# Substitutions in a minibinder against a RovC-like DNA binding domain

The target was the T6SS transcription factor RovC-like DNA binding domain-containing protein from Alphaproteobacteria.

Target sequence: MSATGTTPIADLAPQSDDLTDYDHAHMTLYLRLYDAAESGASLQEVGEILFGIDAAKEPERAKRMYDSHLARARWMTEHGYRKLLEGGNG

Starting minibinder sequence: LREQRRELREIRMEFERYRGKRHVQAKLLYIWAPPTLGEMRRLKREASPENRRELERLMRDLKALMAEIEKAIAEAEAREAAERRAAQ

Folding the sequences together gives this model.
């Protein structure tokens, strides 16, 4: 992707033990993805609406994007949040 | 400055939408705030007097919002834990 200056959505969310710039740039994506998962939205709906891909044409890619970003969102709420509280308690 | 003002507004709007319902979303919003606050602090050091005052107001508002979110998280976690115990 050579033409635009935007932060594109990656196929795989980061697996860092720290919050990354990618995470900060995509917080709205993580929020919407978590909402969609709780509401039972299909992979096709999520792929089109949130990731901008056609899950019927790229089903494995859509699943990777969905699973990795949802897992990252869960990690942030379970571990990333705790790290902020521990690091901020001086 | 314009971006930080927008981010504060977005975090507040999302918090009001999810207030009291979803502790997970509140945690994500809480995680969103520290980088925004840090950038406000950085900009304040180099700001004109007028922008410095606005940044101070924004930082005060964001810190207050972070406190509200933290309280909402604790309350939601307690309620959800009680619900899990009742379901066992």
């Amino acid at each position: 992707m050579s033409a635009t200056g935007t932060t594109p959505i990656a196929d795989l969310a980061p697996q860092s033990d720290d919050l990354t710039d990618y995470d900060h740039a995509h917080m709205t994506l993580y929020l919407r993805l978590y909402d969609a998962a709780e509401s039972g939205a299909s992979l096709q709906e999520v792929g089109e609406i949130l990731f901008g891909i056609d899950a019927a044409k790229e089903p494995e890619r859509a699943k990777r994007m969905y699973d990795s970003h949802l897992a990252r969102a869960r990690w942030m709420t379970e571990h990333g949040y705790r790290k902020l509280l521990e690091g901020g308690n001086g | 400055l314009r971006e930080q003002r927008r981010e504060l507004r977005e975090i507040r709007m999302e918090f009001e939408r999810y207030r009291g319902k979803r502790h997970v979303q509140a945690k994500l919003l809480y995680i969103w705030a520290p980088p925004t606050l840090g950038e406000m602090r950085r900009l304040k050091r180099e700001a004109s007097p007028e922008n410095r005052r606005e940044l101070e107001r924004l930082m005060r508002d964001l810190k207050a919002l972070m406190a509200e979110i933290e309280k909402a998280i604790a309350e939601a976690e307690a309620r959800e834990a009680a619900e899990r115990r009742a379901a066992q």

All structures and outcomes described here came from computational predictions of the complex and its interface, and none was measured.

## The binder's helices and the target's nonpolar face

In round 1, E7L+Y18A decreased the binder's predicted affinity relative to its parent, the starting design. Both positions lay on helix 1. Binder Glu7 had only grazed target His24, whereas Tyr18 had hydrogen-bonded to target Arg32 and rested against Asp35. Alanine has neither the reach nor the hydroxyl for that role, which may explain the loss, but the variant could not be placed reliably on the target. The parent was kept.

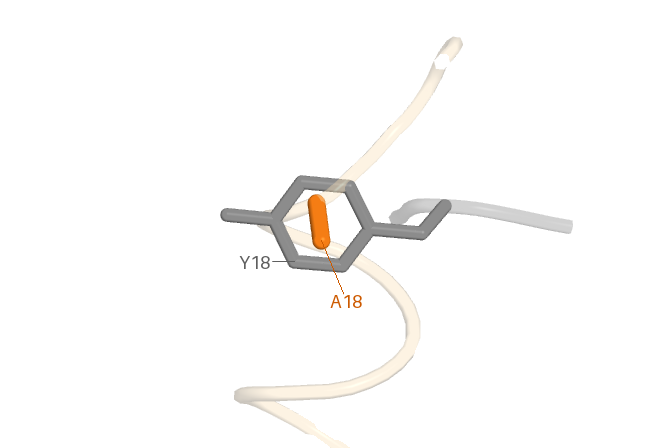
Y18A is shown with the old binder laid onto the new pose, the old side chain gray and the new one orange; target residues, blue in close-ups, are too distant to be drawn here. In every panel, a dashed line is a polar contact in that particular model; the text goes by what most predictions agree on, which may be fewer bonds.

Round 2 tried E14V+I31V, which was predicted to hurt binding. In the parent, Glu14 lay against target Leu31 and formed a salt bridge with Arg32. Binder Ile31, on helix 2, sat among target Leu19, Met27, Met76, Tyr81 and Leu84. Valine removed the charge at the first site and a methyl group at the second. The new complex was too uncertain to show which mattered, and both substitutions were dropped.

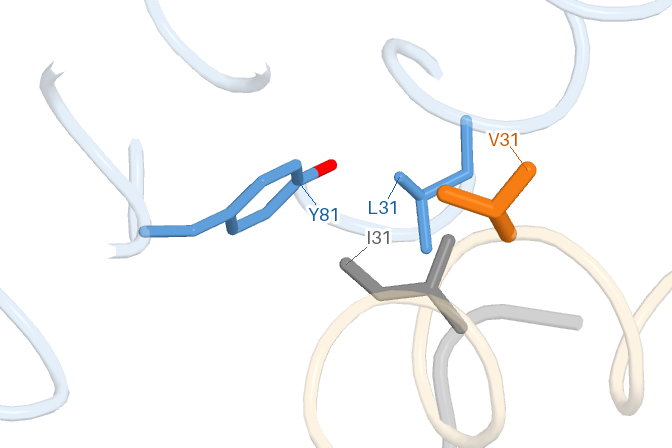
I31V is shown with target Leu31 and Tyr81, the old binder overlaid on the new pose.

Round 3 modelled K27H+I31K, which appeared to impair binding. Binder Lys27 had stretched along target Thr77 and Tyr81, a reach that histidine may not match. Lysine at position 31 brought a charge to a site where isoleucine had enjoyed largely nonpolar surroundings. Burying a charge without a partner is costly, although no dependable structure emerged to confirm that explanation.

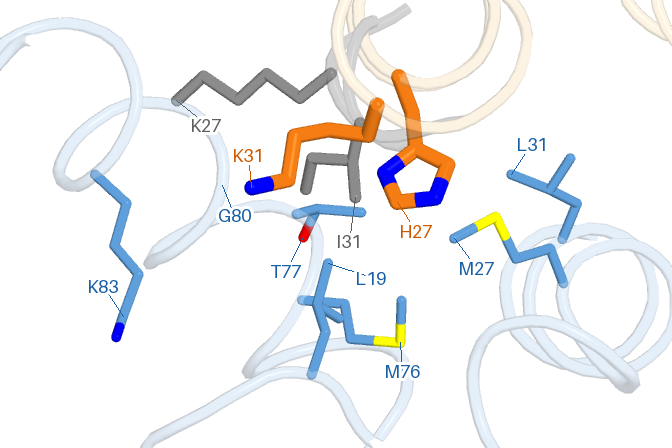
K27H+I31K is shown with target residues including Leu19, Met27, Met76 and Thr77.

In round 4, Q25R+I31D seemed unfavorable to predicted binding when placed in the parent. Binder Gln25 had leaned on target Leu31, and arginine made that side chain longer and charged. Aspartate at binder position 31 offered the nonpolar patch a short carboxylate that strongly prefers water. Either could have been responsible, since the variant's contacts remained unresolved.

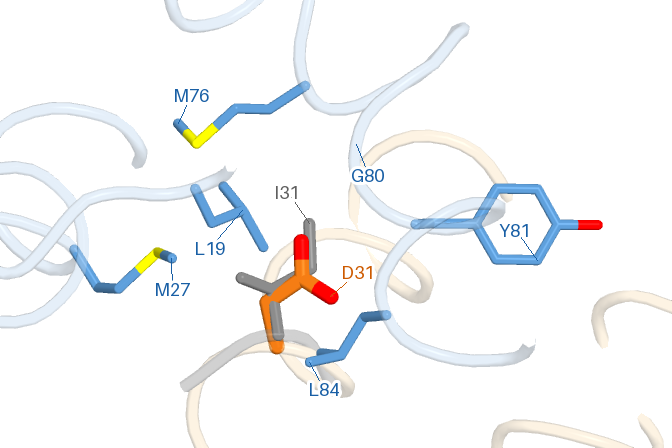
I31D is shown among target Leu19, Met27, Met76, Gly80, Tyr81 and Leu84.

With I31R+E70D engineered into it in round 5, the binder was expected to be a looser partner, and its placement was again uncertain. Binder Glu70, on helix 3, had made no lasting contact with the target, so suspicion fell on Arg31. Valine, lysine, aspartate and arginine at this position had all accompanied losses. That suggested a need for isoleucine's nonpolar bulk, though each had come with a second substitution.

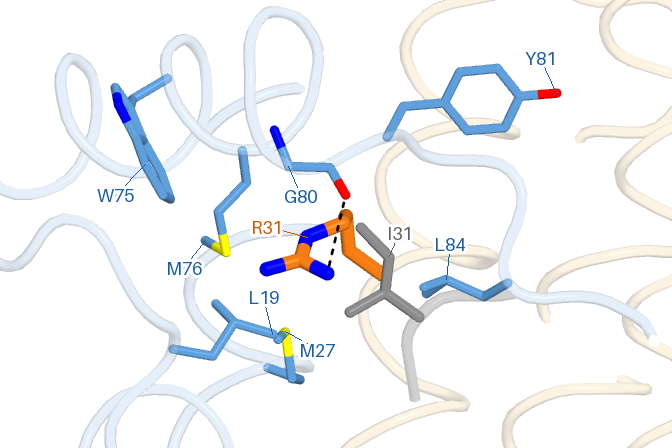
I31R is shown with target residues including Met27, Trp75, Met76 and Tyr81.

In round 6, E14Y+T36R lowered the computed affinity, and the starting design remained the parent. Tyrosine could not reproduce the salt bridge from binder Glu14 to target Arg32, while arginine put a long, charged side chain where binder Thr36 had just brushed target His24. Added bulk at either site might have disturbed the fit, but the prediction gave no trustworthy arrangement to inspect.

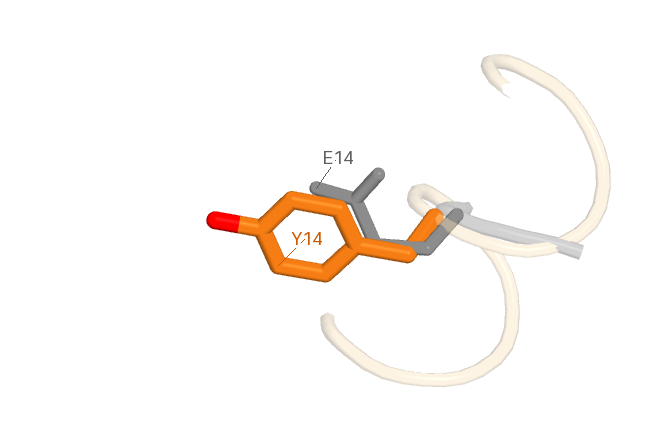
E14Y is shown with the old binder overlaid on the new pose and no target residue near enough to draw.

## Helix 2 beside target His24 and Met27

Round 7 introduced V24G+P35M, which was predicted to help binding greatly. Binder Pro35 had touched target His24, and the longer, flexible methionine reached Met27 as well. Glycine largely gave up the contacts of binder Val24 with target Tyr34 and Thr77. However, binder Gln25 and Leu28 now met Tyr34, and Leu28 also reached target Met27, while binder Pro34 lost target Leu84.

Removing bulk near one end of helix 2 and a proline near the other may have let it settle more closely. Neither substitution was tested alone, and both were carried into the new parent.

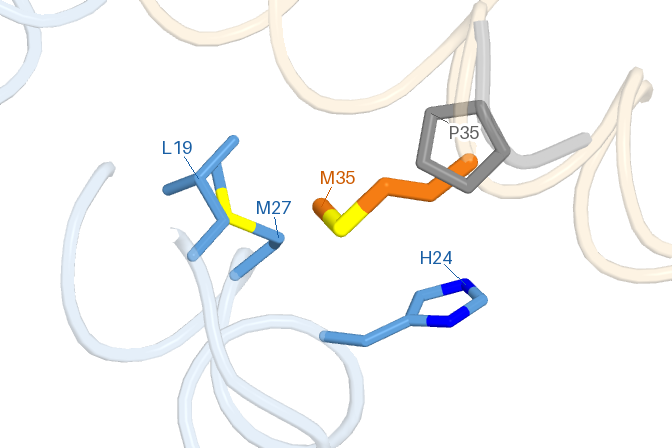
P35M is shown beside target Leu19, His24 and Met27.

Round 8 modelled R17L+M35V, which appeared to impair binding severely. Leucine relieved the close approach of like charges between binder Arg17 and target Arg32, but made little contact itself. Binder Val35 kept target His24 and lost Met27. Binder Leu28 also lost Met27, although Pro34 regained target Leu84. Valine, short and branched near the backbone, plausibly lacked methionine's reach, though a cost from R17L could not be excluded.

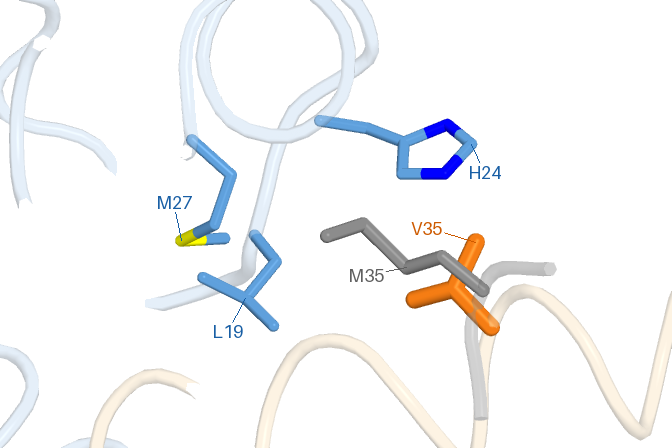
M35V is shown with target Leu19, His24 and Met27.

Placed in the parent in round 9, L28Y+M35S seemed highly unfavorable to computed binding. Binder Leu28 had occupied the middle of the interface, among target Met27, Leu31, Tyr34, Met76 and Thr77. Tyrosine may have been too large for that space, and serine too small and polar to replace binder Met35 against target His24 and Met27. With no reliable model of the complex, these explanations remained inferences.

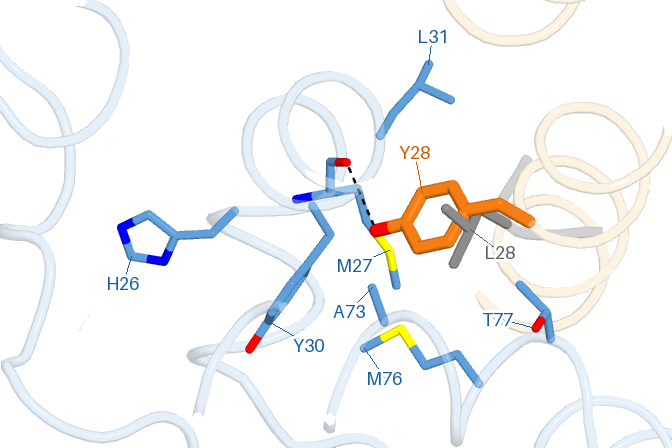
L28Y is shown with target residues including Met27, Tyr30, Leu31, Met76 and Thr77.

Engineering W32I+M35F into the binder in round 10 made it a looser predicted partner. Binder Ile32 retained the tryptophan's contact with target Met27 and added His24, while Phe35 kept target His24 but exchanged Met27 for Leu19. Hydrogen bonds from binder Glu7 to target His24 and from binder Gln25 to target Glu38 disappeared. Both replacements were hydrophobic, so shape probably mattered too. The round 7 design stayed the parent.

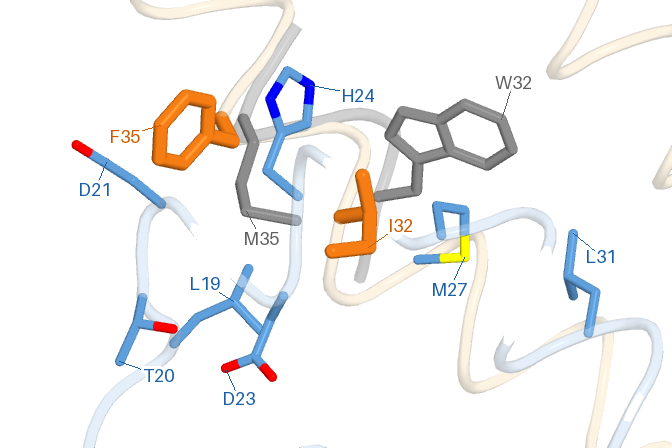
W32I+M35F is shown with target residues including Leu19, His24, Met27 and Leu31.

## The edges at target Arg32 and Thr77

In round 11, E14H alone left the binder's predicted affinity about the same and was not adopted. Histidine preserved the contact with target Leu31 but lost the salt bridge to Arg32. Meanwhile, binder Glu10 gained a hydrogen bond to target Thr28, and binder Arg17 no longer held its charge close to Arg32. These shifts may have cancelled out, suggesting that the salt bridge was dispensable.

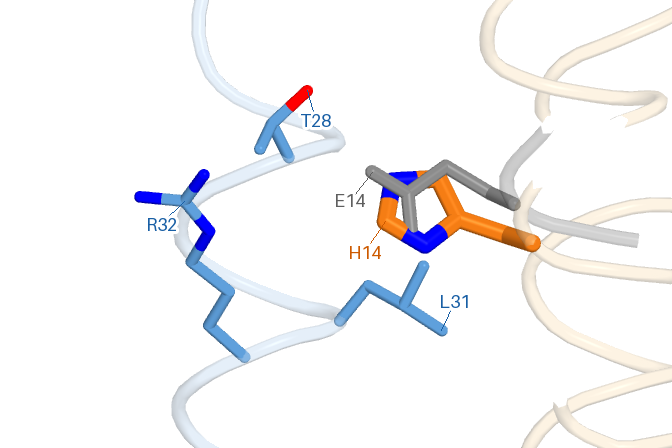
E14H is shown beside target Thr28, Leu31 and Arg32.

The K27R substitution of round 12 helped modelled binding. Like lysine, binder Arg27 lay along target Thr77 and Tyr81, but it also hydrogen-bonded to the backbone of Thr77. Elsewhere, binder Arg17 came to rest against target Arg32. Arginine keeps the positive charge while offering more reach and a broader hydrogen-bonding group, a likely reason for the gain. K27R was carried forward.

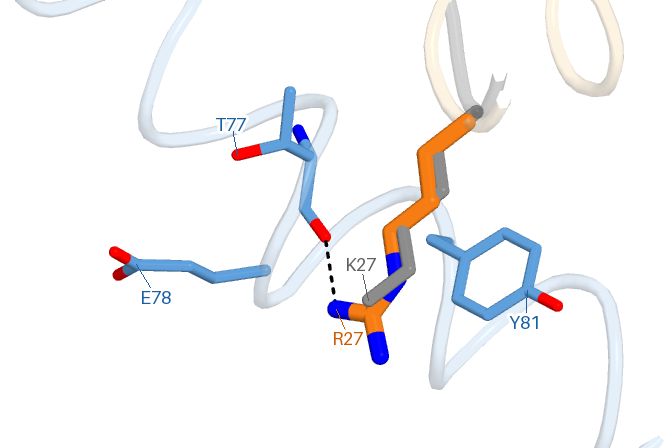
K27R is shown with target Thr77, Glu78 and Tyr81.

Round 13 modelled Y18E+W32M, which appeared to weaken binding sharply. Binder Tyr18 had covered target Leu31 and Asp35 and hydrogen-bonded to Arg32. Glutamate lost those contacts and set a negative charge beside Asp35. Binder Met32 touched target Asp23, His24, Met27 and Met76, but gave up the tryptophan's contact with Leu31.

The surroundings shifted too, with target Met27 meeting binder Ile11 and Leu29 in place of Leu28 and Met35. Repulsion and rearranged packing could both have contributed, and the pair was discarded.

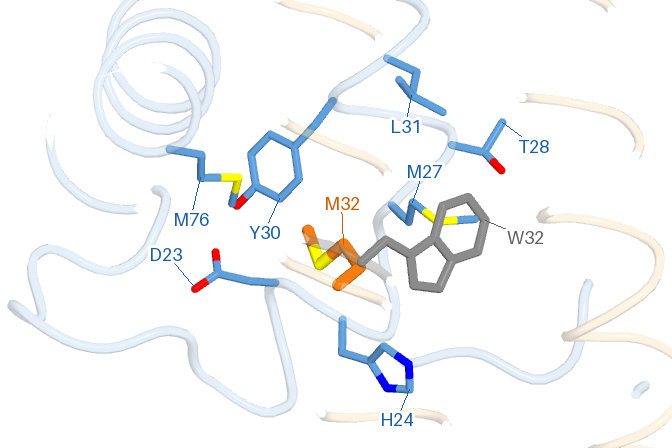
W32M is shown with target residues including Asp23, His24, Met27, Leu31 and Met76.

In round 14, Y18R on its own seemed unfavorable to predicted binding. Arginine formed a salt bridge with target Asp35, but approached the like charge of Arg32 and lost tyrosine's contact with Leu31. Binder Lys21 also lost its own bridge to Asp35. Because the target presented opposite charges side by side, either charge at binder position 18 probably met some repulsion, which the neutral tyrosine avoided. Tyr18 was retained.

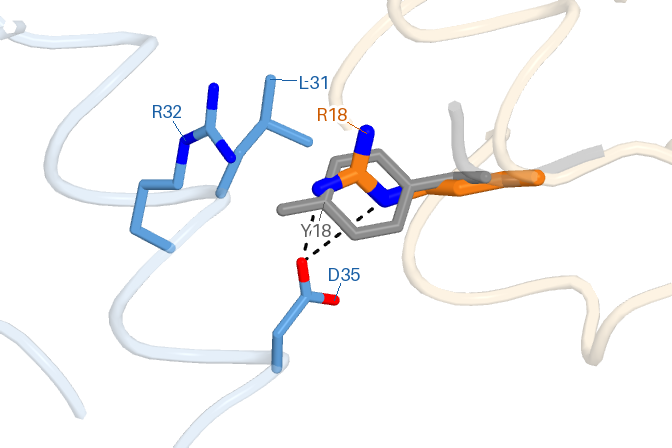
Y18R is shown beside target Leu31, Arg32 and Asp35.

With E14L+P34A built in for round 15, the binder was expected to be a tighter partner, and it became the parent. Binder Leu14 stayed against target Leu31 without the salt bridge. Target Arg32 also lost its hydrogen bond from binder Tyr18 and its proximity to Arg17. Binder Ala34 touched target Leu84 as proline had, and nearby binder Thr36 gained a hydrogen bond to target His24. Alanine may have eased the geometry of helix 2, though the substitutions were not tested separately.

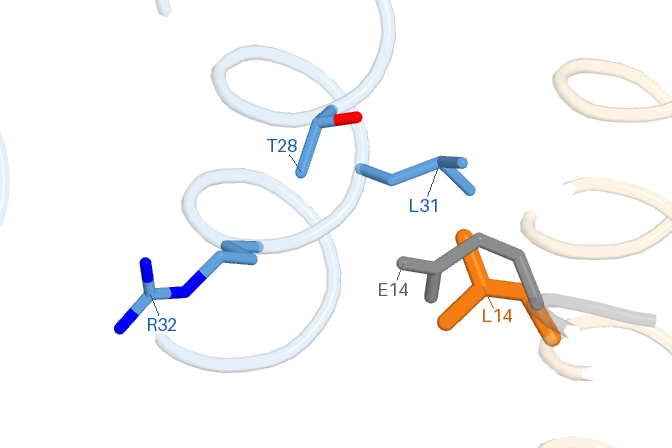
E14L is shown with target Thr28, Leu31 and Arg32.

In round 16, E3R+L14E increased the predicted affinity, and both substitutions were kept. Restoring binder Glu14 preserved the contact with target Leu31 and brought back the salt bridge to Arg32, along with the hydrogen bond from binder Tyr18 and the nearby charge of binder Arg17. Position 3, on helix 1, had no persistent target contact before or after.

Opposite changes at position 14 had thus both accompanied gains. This hinted that their companions, P34A and E3R, contributed, although the contacts did not explain any benefit from Arg3.

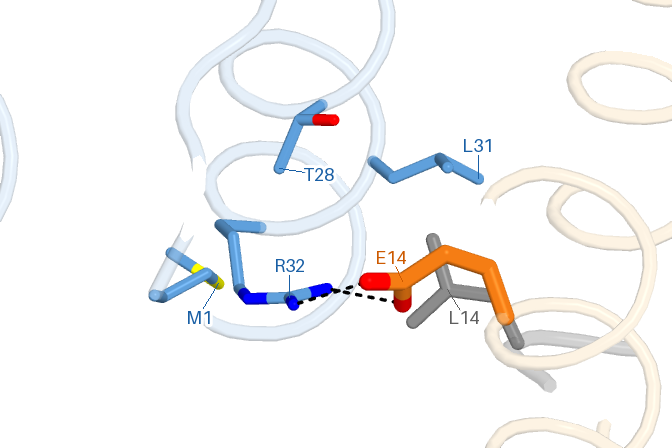
L14E is shown with target Met1, Thr28, Leu31 and Arg32.

## Helix 2 along target Tyr34

Round 17 tried L28N+I73V, which hurt computed binding and was set aside. Binder Val73, on helix 3, still met target Tyr81 as isoleucine had. Binder Asn28, however, only skimmed target Met27, Leu31, Tyr34, Met76 and Thr77, where leucine had fitted closely. A polar amide that underfilled this mostly nonpolar site was the likelier cause, although I73V may have shared in it.

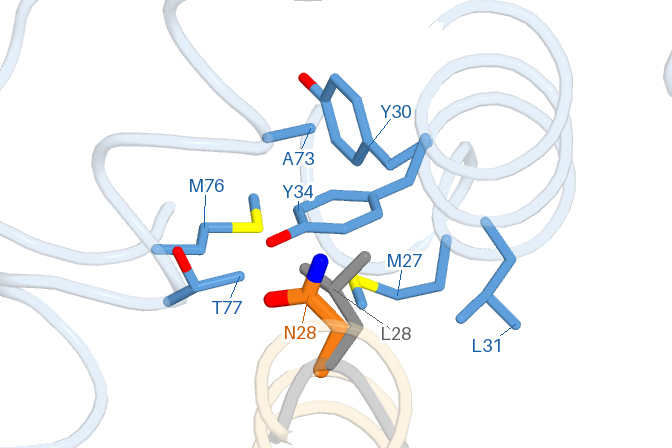
L28N is shown with target residues including Met27, Leu31, Tyr34, Met76 and Thr77.

Round 18 modelled G24F, which appeared to impair binding, so the parent stood. Phenylalanine pressed against target Tyr34 and Thr77, which glycine had scarcely reached, and binder Leu28 gained target Tyr30. The salt bridge from binder Lys21 to target Asp35 was lost, however. The ring may have displaced the start of helix 2 and the adjoining loop. As in round 7, the design with less contact at position 24 ranked higher.

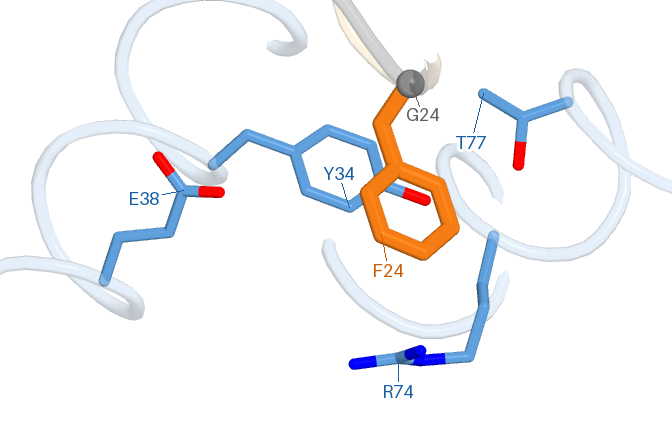
G24F is shown beside target Tyr34, Glu38, Arg74 and Thr77.

## The whole interface

The best design overall came from round 16. It differed from the start by E3R+V24G+K27R+P34A+P35M and was predicted to bind far better.

Final sequence: LRRQRRELREIRMEFERYRGKRHGQARLLYIWAAMTLGEMRRLKREASPENRRELERLMRDLKALMAEIEKAIAEAEAREAAERRAAQ

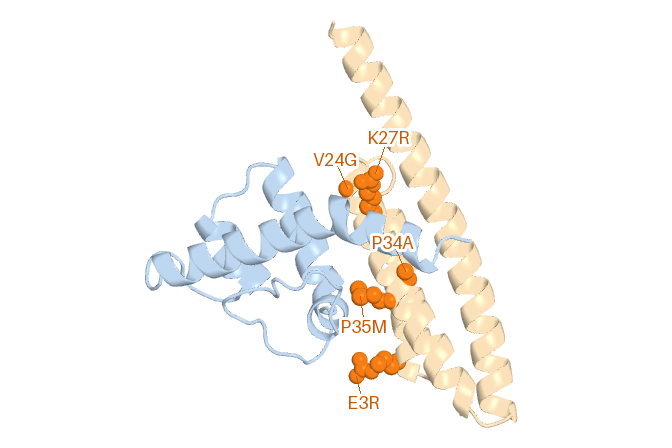
The final complex is shown with the target pale blue, the binder pale orange and the side chains that differ from the start as orange spheres.

The predictions favored a binder with a closely fitted hydrophobic face on helix 2. Binder Leu28 sat among target Met27, Leu31, Tyr34, Met76 and Thr77, and binder Ile31 covered target Leu19, Met76, Tyr81 and Leu84. The broad ring of binder Trp32 spanned target Met27 and Leu31, while flexible Met35 reached target Leu19, His24 and Met27. Support for these choices came from paired substitutions, as it did for binder Ala34 and Arg3.

Single substitutions gave clearer guidance around that core. The predictions preferred arginine to lysine at binder position 27, where it reached the backbone of target Thr77, and glycine to phenylalanine at position 24. They favored neutral Tyr18 opposite target Arg32 and Asp35, whereas binder position 14 could do without its salt bridge.

On this evidence, the predictions favored avoiding charge at binder positions 18 and 31, polar or oversized side chains at 28, bulk at 24, smaller replacements for Trp32, and short or aromatic replacements for Met35.